# Side-chain edits to a nanobody designed against a TumE family protein

The starting design was a 122-residue nanobody (VHH) that lay across helices and strands of its target, a toxin-antitoxin system TumE family protein from Gammaproteobacteria. All structures and outcomes described here were computed, and none was tested experimentally.

Target sequence: MNPDQGMENLLEMNGWIIQQERGYWVRLEAWRVEPSEHIPHGIRYNLTLHDHHNQRLMGFDNAHVPKAGRKRGYKGRIVEYDHQHTDMNCKGEPYCFESPAQLIEDFWTAVDDCLKKHGVIG

Starting nanobody: QVQLQESGGGSVQPGGSLTLSCAASGYTSSDIIIGWFRQAPGKENEGVAAIRLSDGLITYADSVKGRFTISRDNAKDTVYLRMNSLKPEDTAIYYCASFTYSSIRRLDDIYWGQGTQVTVSS

Co-folded model of the target and the binder:
Amino acid sequence: MNPDQGMENLLEMNGWIIQQERGYWVRLEAWRVEPSEHIPHGIRYNLTLHDHHNQRLMGFDNAHVPKAGRKRGYKGRIVEYDHQHTDMNCKGEPYCFESPAQLIEDFWTAVDDCLKKHGVIG
Amino acid sequence: QVQLQESGGGSVQPGGSLTLSCAASGYTSSDIIIGWFRQAPGKENEGVAAIRLSDGLITYADSVKGRFTISRDNAKDTVYLRMNSLKPEDTAIYYCASFTYSSIRRLDDIYWGQGTQVTVSS
């Protein structure tokens, strides 16, 4: 696949709902934004897995700036990291965006792992 | 070649109902997913409902759950979106789209219909 086509396909997938077994489902959200210090690759995304009660189980996103390393009253530069949520009780972990293809591959690997842990797939 | 044709759009008053149809053909895989998306003026694309044709697994967006029903008729190769209790915010161009689980993981072989307008106004 052409790398430019992968980016366009990711952007076109904005709003997709992909059903999984046993009522679990995936939502893909992605759109282009002006590149900035916080989003140098110019892509906003929110990729999530939900269970049959519509509870979020995990996700990859860069929709907000993480607050974990920021002090009260901090005025310095905030370095935004893309987030990965590996289960519903965890805070986001940093994720380094490489390319649309790598993002999707990493996301689906995490989805498969989560579905296996919940006994949804073998 | 996969072909998708939407129909059934129109204008309706709030509280009314419409049923959209997506005639879908040309599949080479039994693992096809048909999804309905909508795009209101000035807004991002948004997933509404999806059905996997191999086993009939269905997912809805929270915003339409309880009001919209997706179904299919295997004899006619047609997927339906029955929309009840329509609201002005449901106004959009509605698209059907198709892909397989493998195509979404590779970011390729995603096919879109032409769209059908739904307008809900008093």

Residues are numbered sequentially along each chain, without an antibody numbering scheme.

Much of the interface came from the binder's third variable loop, CDR3. Its L107 nestled among target M1, G6, N9, L10, P100 and I104, with a backbone hydrogen bond to N9. Binder Y101 and R105 lay against target W108, and R105 formed a salt bridge with target D112. Binder F99 met target W16, while binder I104 and I110 both reached target M13. In CDR2, L57 and T59 rested on target strand residues Q19 and I17, respectively. The framework added contacts with target E12, N14, W16 and W31.

## 1. R105Y

The CDR3 mutant R105Y was predicted to bind far worse than the starting design. Arginine had offered a long side chain to target W108 and a positive charge to target D112. Tyrosine cannot form that salt bridge, which may explain the loss, although the mutant could not be placed reliably on the target.

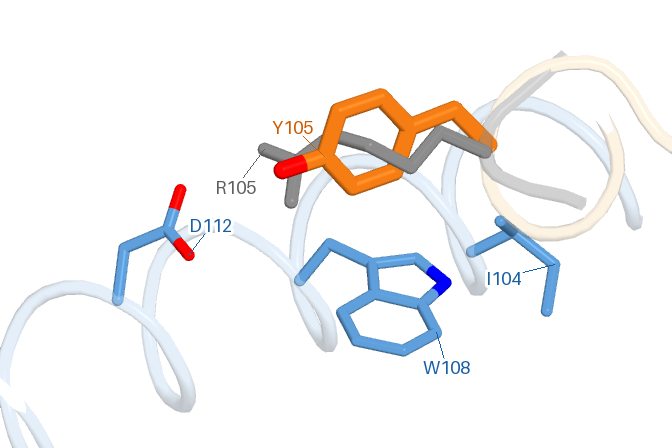
R105Y overlaid on the earlier design's pose, with the old side chain in gray, the new one in orange, and target I104, W108 and D112 in blue. Only one of the repeated predictions is pictured each time, with dashes for its possible hydrogen bonds; the text goes by what most predictions agree on, which may be fewer bonds.

## 2. R52H/R105M

Together, R52H/R105M were predicted to impair binding severely relative to the start. Binder R52, in CDR2, had made no persistent contact, and the mutant had no well-defined pose. Methionine retains much of arginine's length but has no charge for target D112, making position 105 the likelier cause, though the edits were not separated.

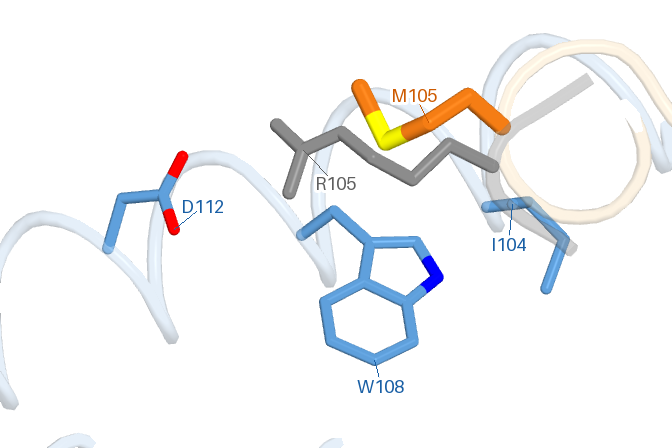
R105M beside target I104, W108 and D112.

## 3. Y101S/L107G

The CDR3 pair Y101S/L107G was predicted to destabilize the starting complex. Serine removed the ring that had met target W108, and glycine removed the side chain lodged among target L10, P100 and their neighbours. No dependable pose emerged. Loss of nonpolar surface at either site could account for the result.

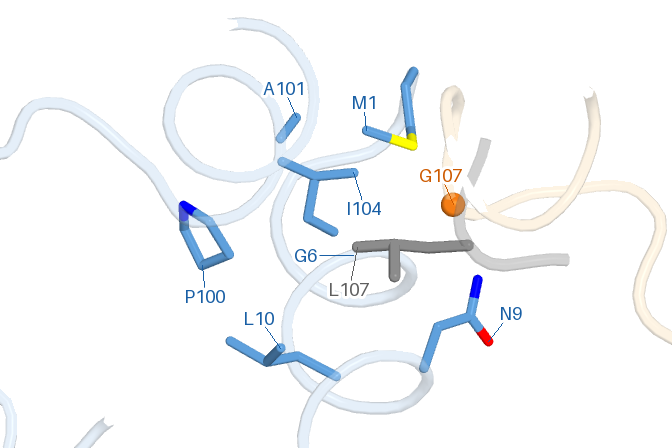
L107G among target M1, G6, N9, L10, P100, A101 and I104.

## 4. L57Y/Y101E/R105M

With L57Y/Y101E/R105M, the nanobody was predicted to bind worse than the start. These edits enlarged the side chain beside target Q19, replaced a ring beside target W108 with an acid, and removed the charge partner of target D112. The mutant's placement was uncertain, and no single edit could be blamed.

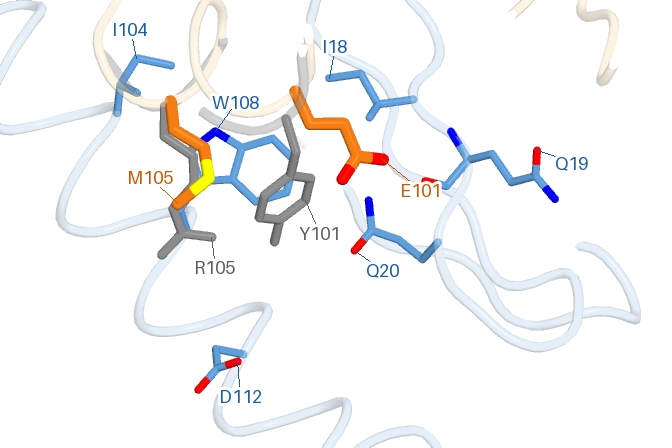
R105M and Y101E with target I18, Q19, Q20, W108 and D112.

## 5. L107V

The single edit L107V was predicted to impair binding, so the starting design remained the best so far. Valine is hydrophobic like leucine, but shorter and branched closer to the backbone. It probably could not reach as far between the target helices bearing L10 and P100, though the mutant gave no trustworthy pose to confirm this.

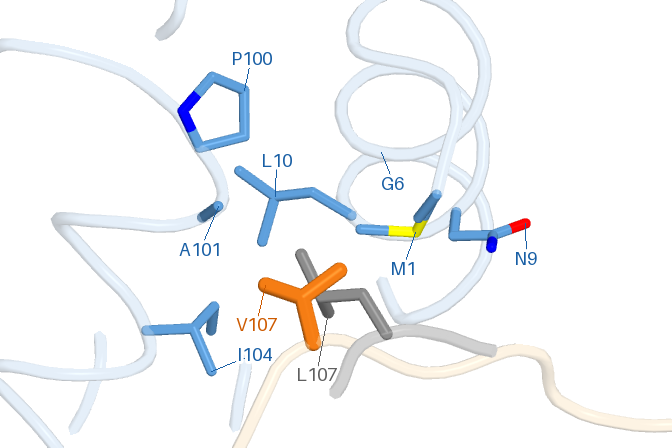
L107V overlaid on the earlier design's pose, near target G6, N9, L10, P100 and I104.

## 6. F99Y

The CDR3 mutant F99Y was predicted to bind about as well as the start and was not carried forward. Both rings lay against target W16, and the added hydroxyl apparently found no useful partner in this setting.

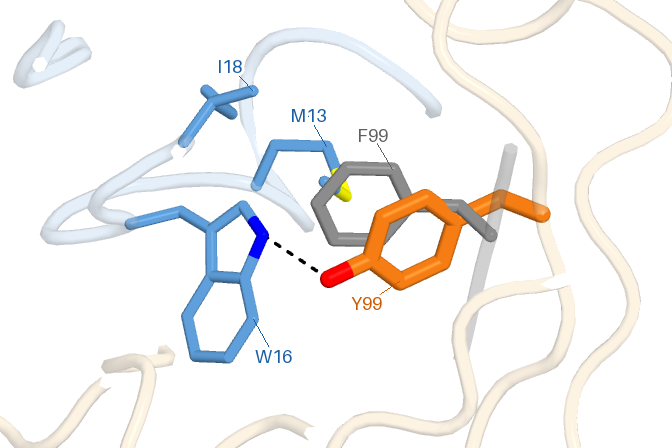
F99Y beside target M13, W16 and I18.

## 7. D108E

D108E, in CDR3, was predicted to improve binding, and this mutant became the best design so far. Both acids only grazed target M1 and N9, so their own contacts did not explain the gain. Nearby, binder D109 acquired a hydrogen bond to target N9, while binder I110 eased away from target M13. The longer side chain may have acted indirectly, by adjusting the loop.

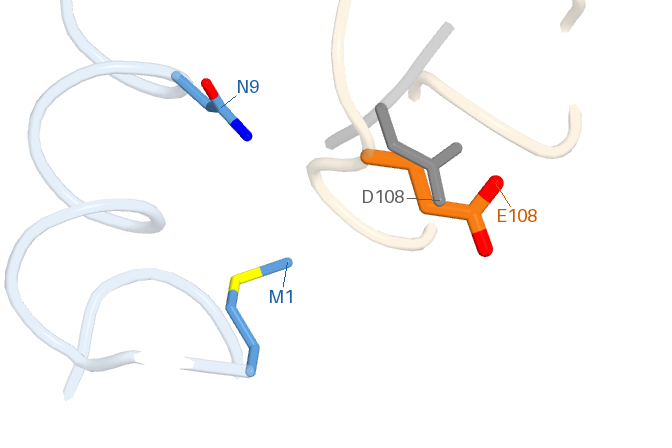
D108E near target M1 and N9.

## 8. T59W/F99R/I110W

Adding T59W/F99R/I110W to the D108E design was predicted to destabilize the complex greatly. Binder T59 had rested on target I17 and Q19, binder F99 had met target W16, and binder I110 had brushed target E12, M13 and W16. The mutant had no reliable pose. The tryptophans may have crowded the interface, or arginine may have suited the W16 surface less well than a hydrophobic residue.

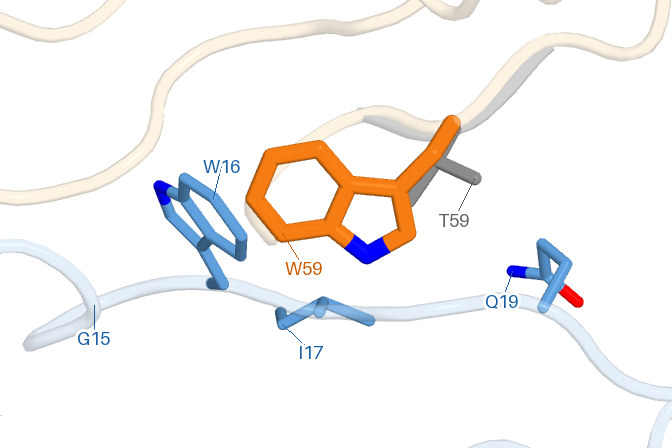
T59W overlaid on the earlier design's pose, beside target G15, W16, I17 and Q19.

## 9. T59I/I104F/L107F

The mutant T59I/I104F/L107F was predicted to bind far worse than the D108E design. In that parent, binder I104 touched target M13 and W108, and binder L107 occupied the site around target L10, M13 and P100. Rigid phenyl rings may have fitted these spaces poorly, while T59I removed a hydroxyl beside the target strand. With the edits combined and the pose unresolved, the cause remained open.

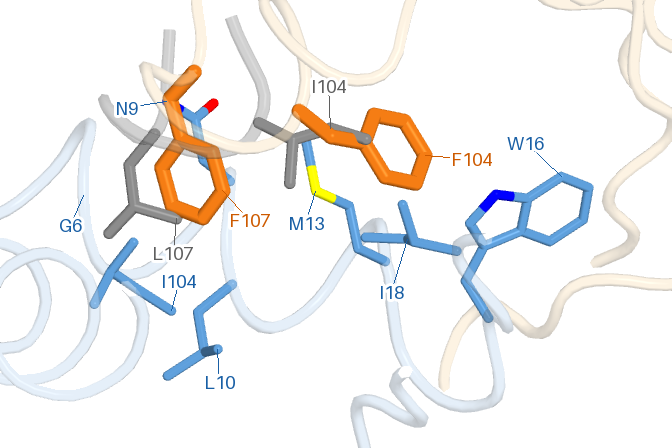
Binder edits L107F and I104F among target N9, L10, M13, W16, I18 and I104.

## 10. L57G/S103Q/R105E

Relative to the D108E design, L57G/S103Q/R105E was predicted to impair binding. Binder E105 still lay against target W108, but the salt bridge to target D112 was gone, as expected for two acids. Binder G57 lost the contact with target Q19, and CDR3 position 103 made no lasting contact before or after. Elsewhere, binder T59 gained a hydrogen bond to target Q19, and framework W112 parted from target E12. The result fitted a role for positive charge at 105 without isolating it, and the contacts did not explain why the penalty was milder than for R105Y.

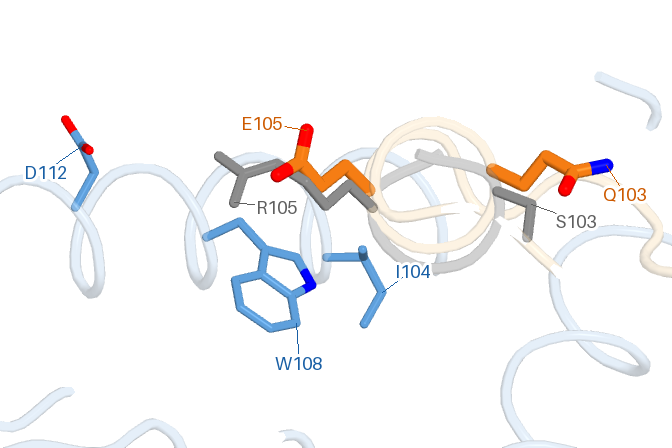
R105E and S103Q with target I104, W108 and D112.

## 11. Y101R/S103H/L107G

Y101R/S103H/L107G gave a nanobody predicted to bind far worse than the best design so far. It lacked both the tyrosine that had rested on target I18 in the parent and the leucine between the target helices, and its position on the target was unclear. The missing leucine was a plausible contributor, given the cost of L107V alone.

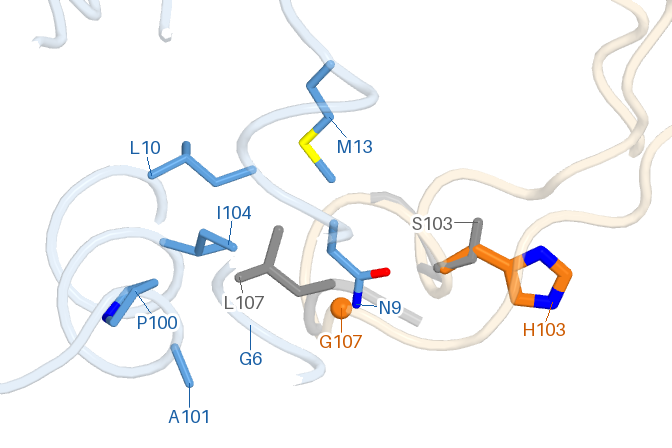
L107G and S103H with target G6, N9, L10, M13, P100 and I104.

## 12. L107D

On its own, L107D was predicted to destabilize the complex of the D108E design. Aspartate gave up leucine's contacts, including the backbone hydrogen bond to target N9, and lay against target Q5 instead. The bond from binder D109 to target N9 also disappeared. Burying a carboxylate is costly, which probably kept it out of this largely nonpolar site.

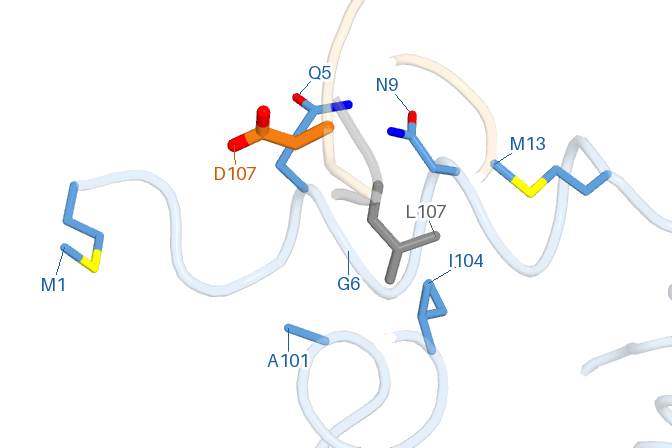
L107D near target M1, Q5, G6, N9, M13, A101 and I104.

## 13. Y101A

The Y101A mutant was predicted to bind worse than the D108E design, which was retained. Alanine no longer reached target I18, and binder D109 again lost its hydrogen bond to target N9. The tyrosine therefore seemed both to cover hydrophobic surface and to help position the rest of CDR3.

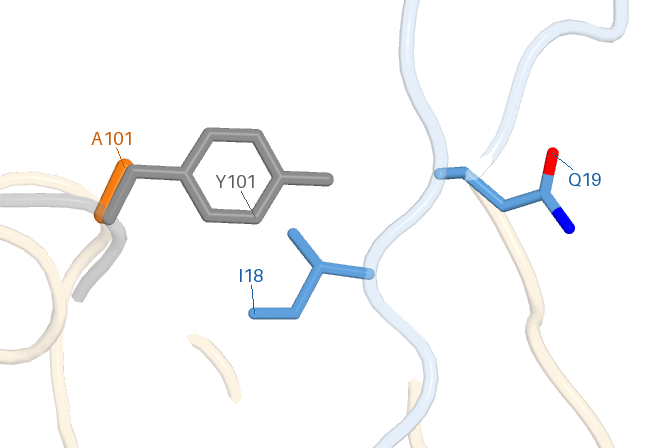
Y101A beside target I18 and Q19.

## 14. F99I/D109S

F99I/D109S was predicted to stabilize the complex, and both edits joined D108E in the best design so far. Binder I99 kept the contact with target W16, whereas binder S109 only skimmed target Q5 and N9, without aspartate's hydrogen bond. Binder I33 and A97 now also met W16, and binder R52 hydrogen-bonded to the backbone of target Q19. The smaller side chains may have let the nanobody settle closer to the strand, but neither edit could be credited alone.

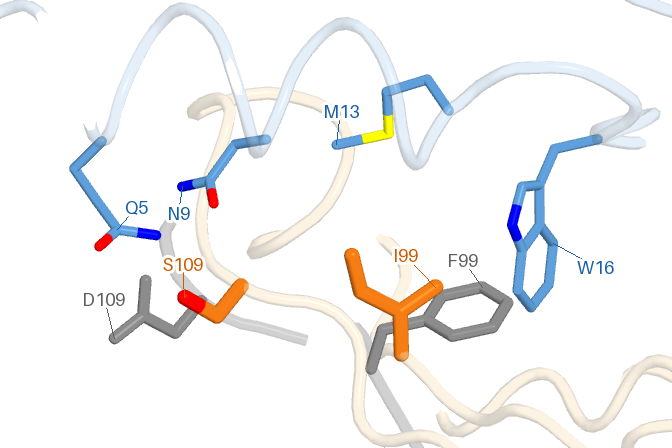
D109S and F99I with target Q5, N9, M13 and W16.

## 15. L57S/I99Y/I110G

Built on that design, L57S/I99Y/I110G was predicted to improve binding and was kept. Binder S57 touched target Q19, as leucine had. Binder Y99 retained target W16, reached target M13 and hydrogen-bonded to target E12. Binder G110 traded isoleucine's contacts with those same residues for a backbone hydrogen bond to E12, and binder S109 and W112 also gained bonds to it. Since F99Y alone had changed little, the surrounding edits, perhaps the removal of bulk at 110, may have given tyrosine access to this acid.

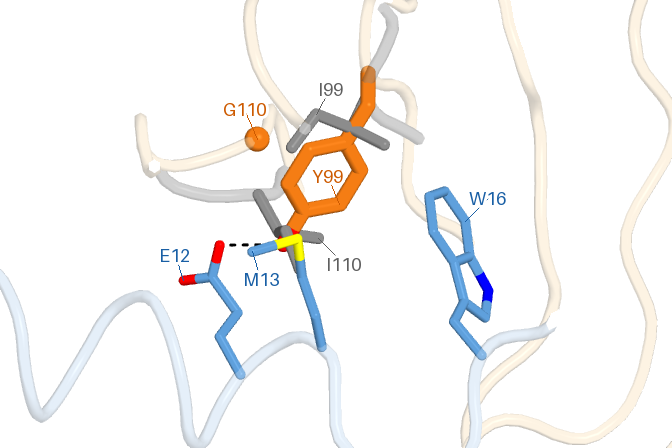
I99Y and I110G beside target E12, M13 and W16.

## What the target wants from a binder

The best design overall was mutant 15, which carried L57S/F99Y/D108E/D109S/I110G relative to the start. It was predicted to bind far better than the starting design, with a confidently modelled interface.

Final nanobody: QVQLQESGGGSVQPGGSLTLSCAASGYTSSDIIIGWFRQAPGKENEGVAAIRLSDGSITYADSVKGRFTISRDNAKDTVYLRMNSLKPEDTAIYYCASYTYSSIRRLESGYWGQGTQVTVSS

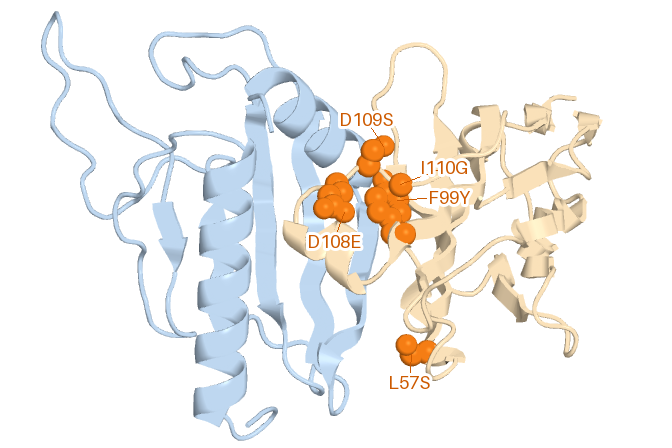
The final complex, with the target in pale blue, the binder in pale orange and the side chains that differ from the start as orange spheres.

The predictions favored keeping the CDR3 anchors. Position 107 called for leucine between the target helices, and position 105 for arginine, which lay on target W108 while pairing with target D112. Tyrosine suited position 101, where it finally covered target I18 and W108 and hydrogen-bonded to target Q20.

Target M13, W16 and I18 favored hydrophobic cover, shared among binder I33, F37, A50, Y99 and I104. Beside that patch, target E12 favored hydrogen-bond donors, supplied by binder Y99, S109, W112 and the backbone of G110. Binder R52 and T59 bonded to the target strand's backbone, and framework D62 paired with target R27. Glutamate was preferred to aspartate at binder position 108, while small residues at 57, 109 and 110 were supported only in combination with other edits.

The predictions argued against shortening or charging binder L107, removing the positive charge at 105, or truncating Y101. Less specifically, they also disfavored combinations that brought bulky aromatic residues to binder positions 59, 104, 107 and 110.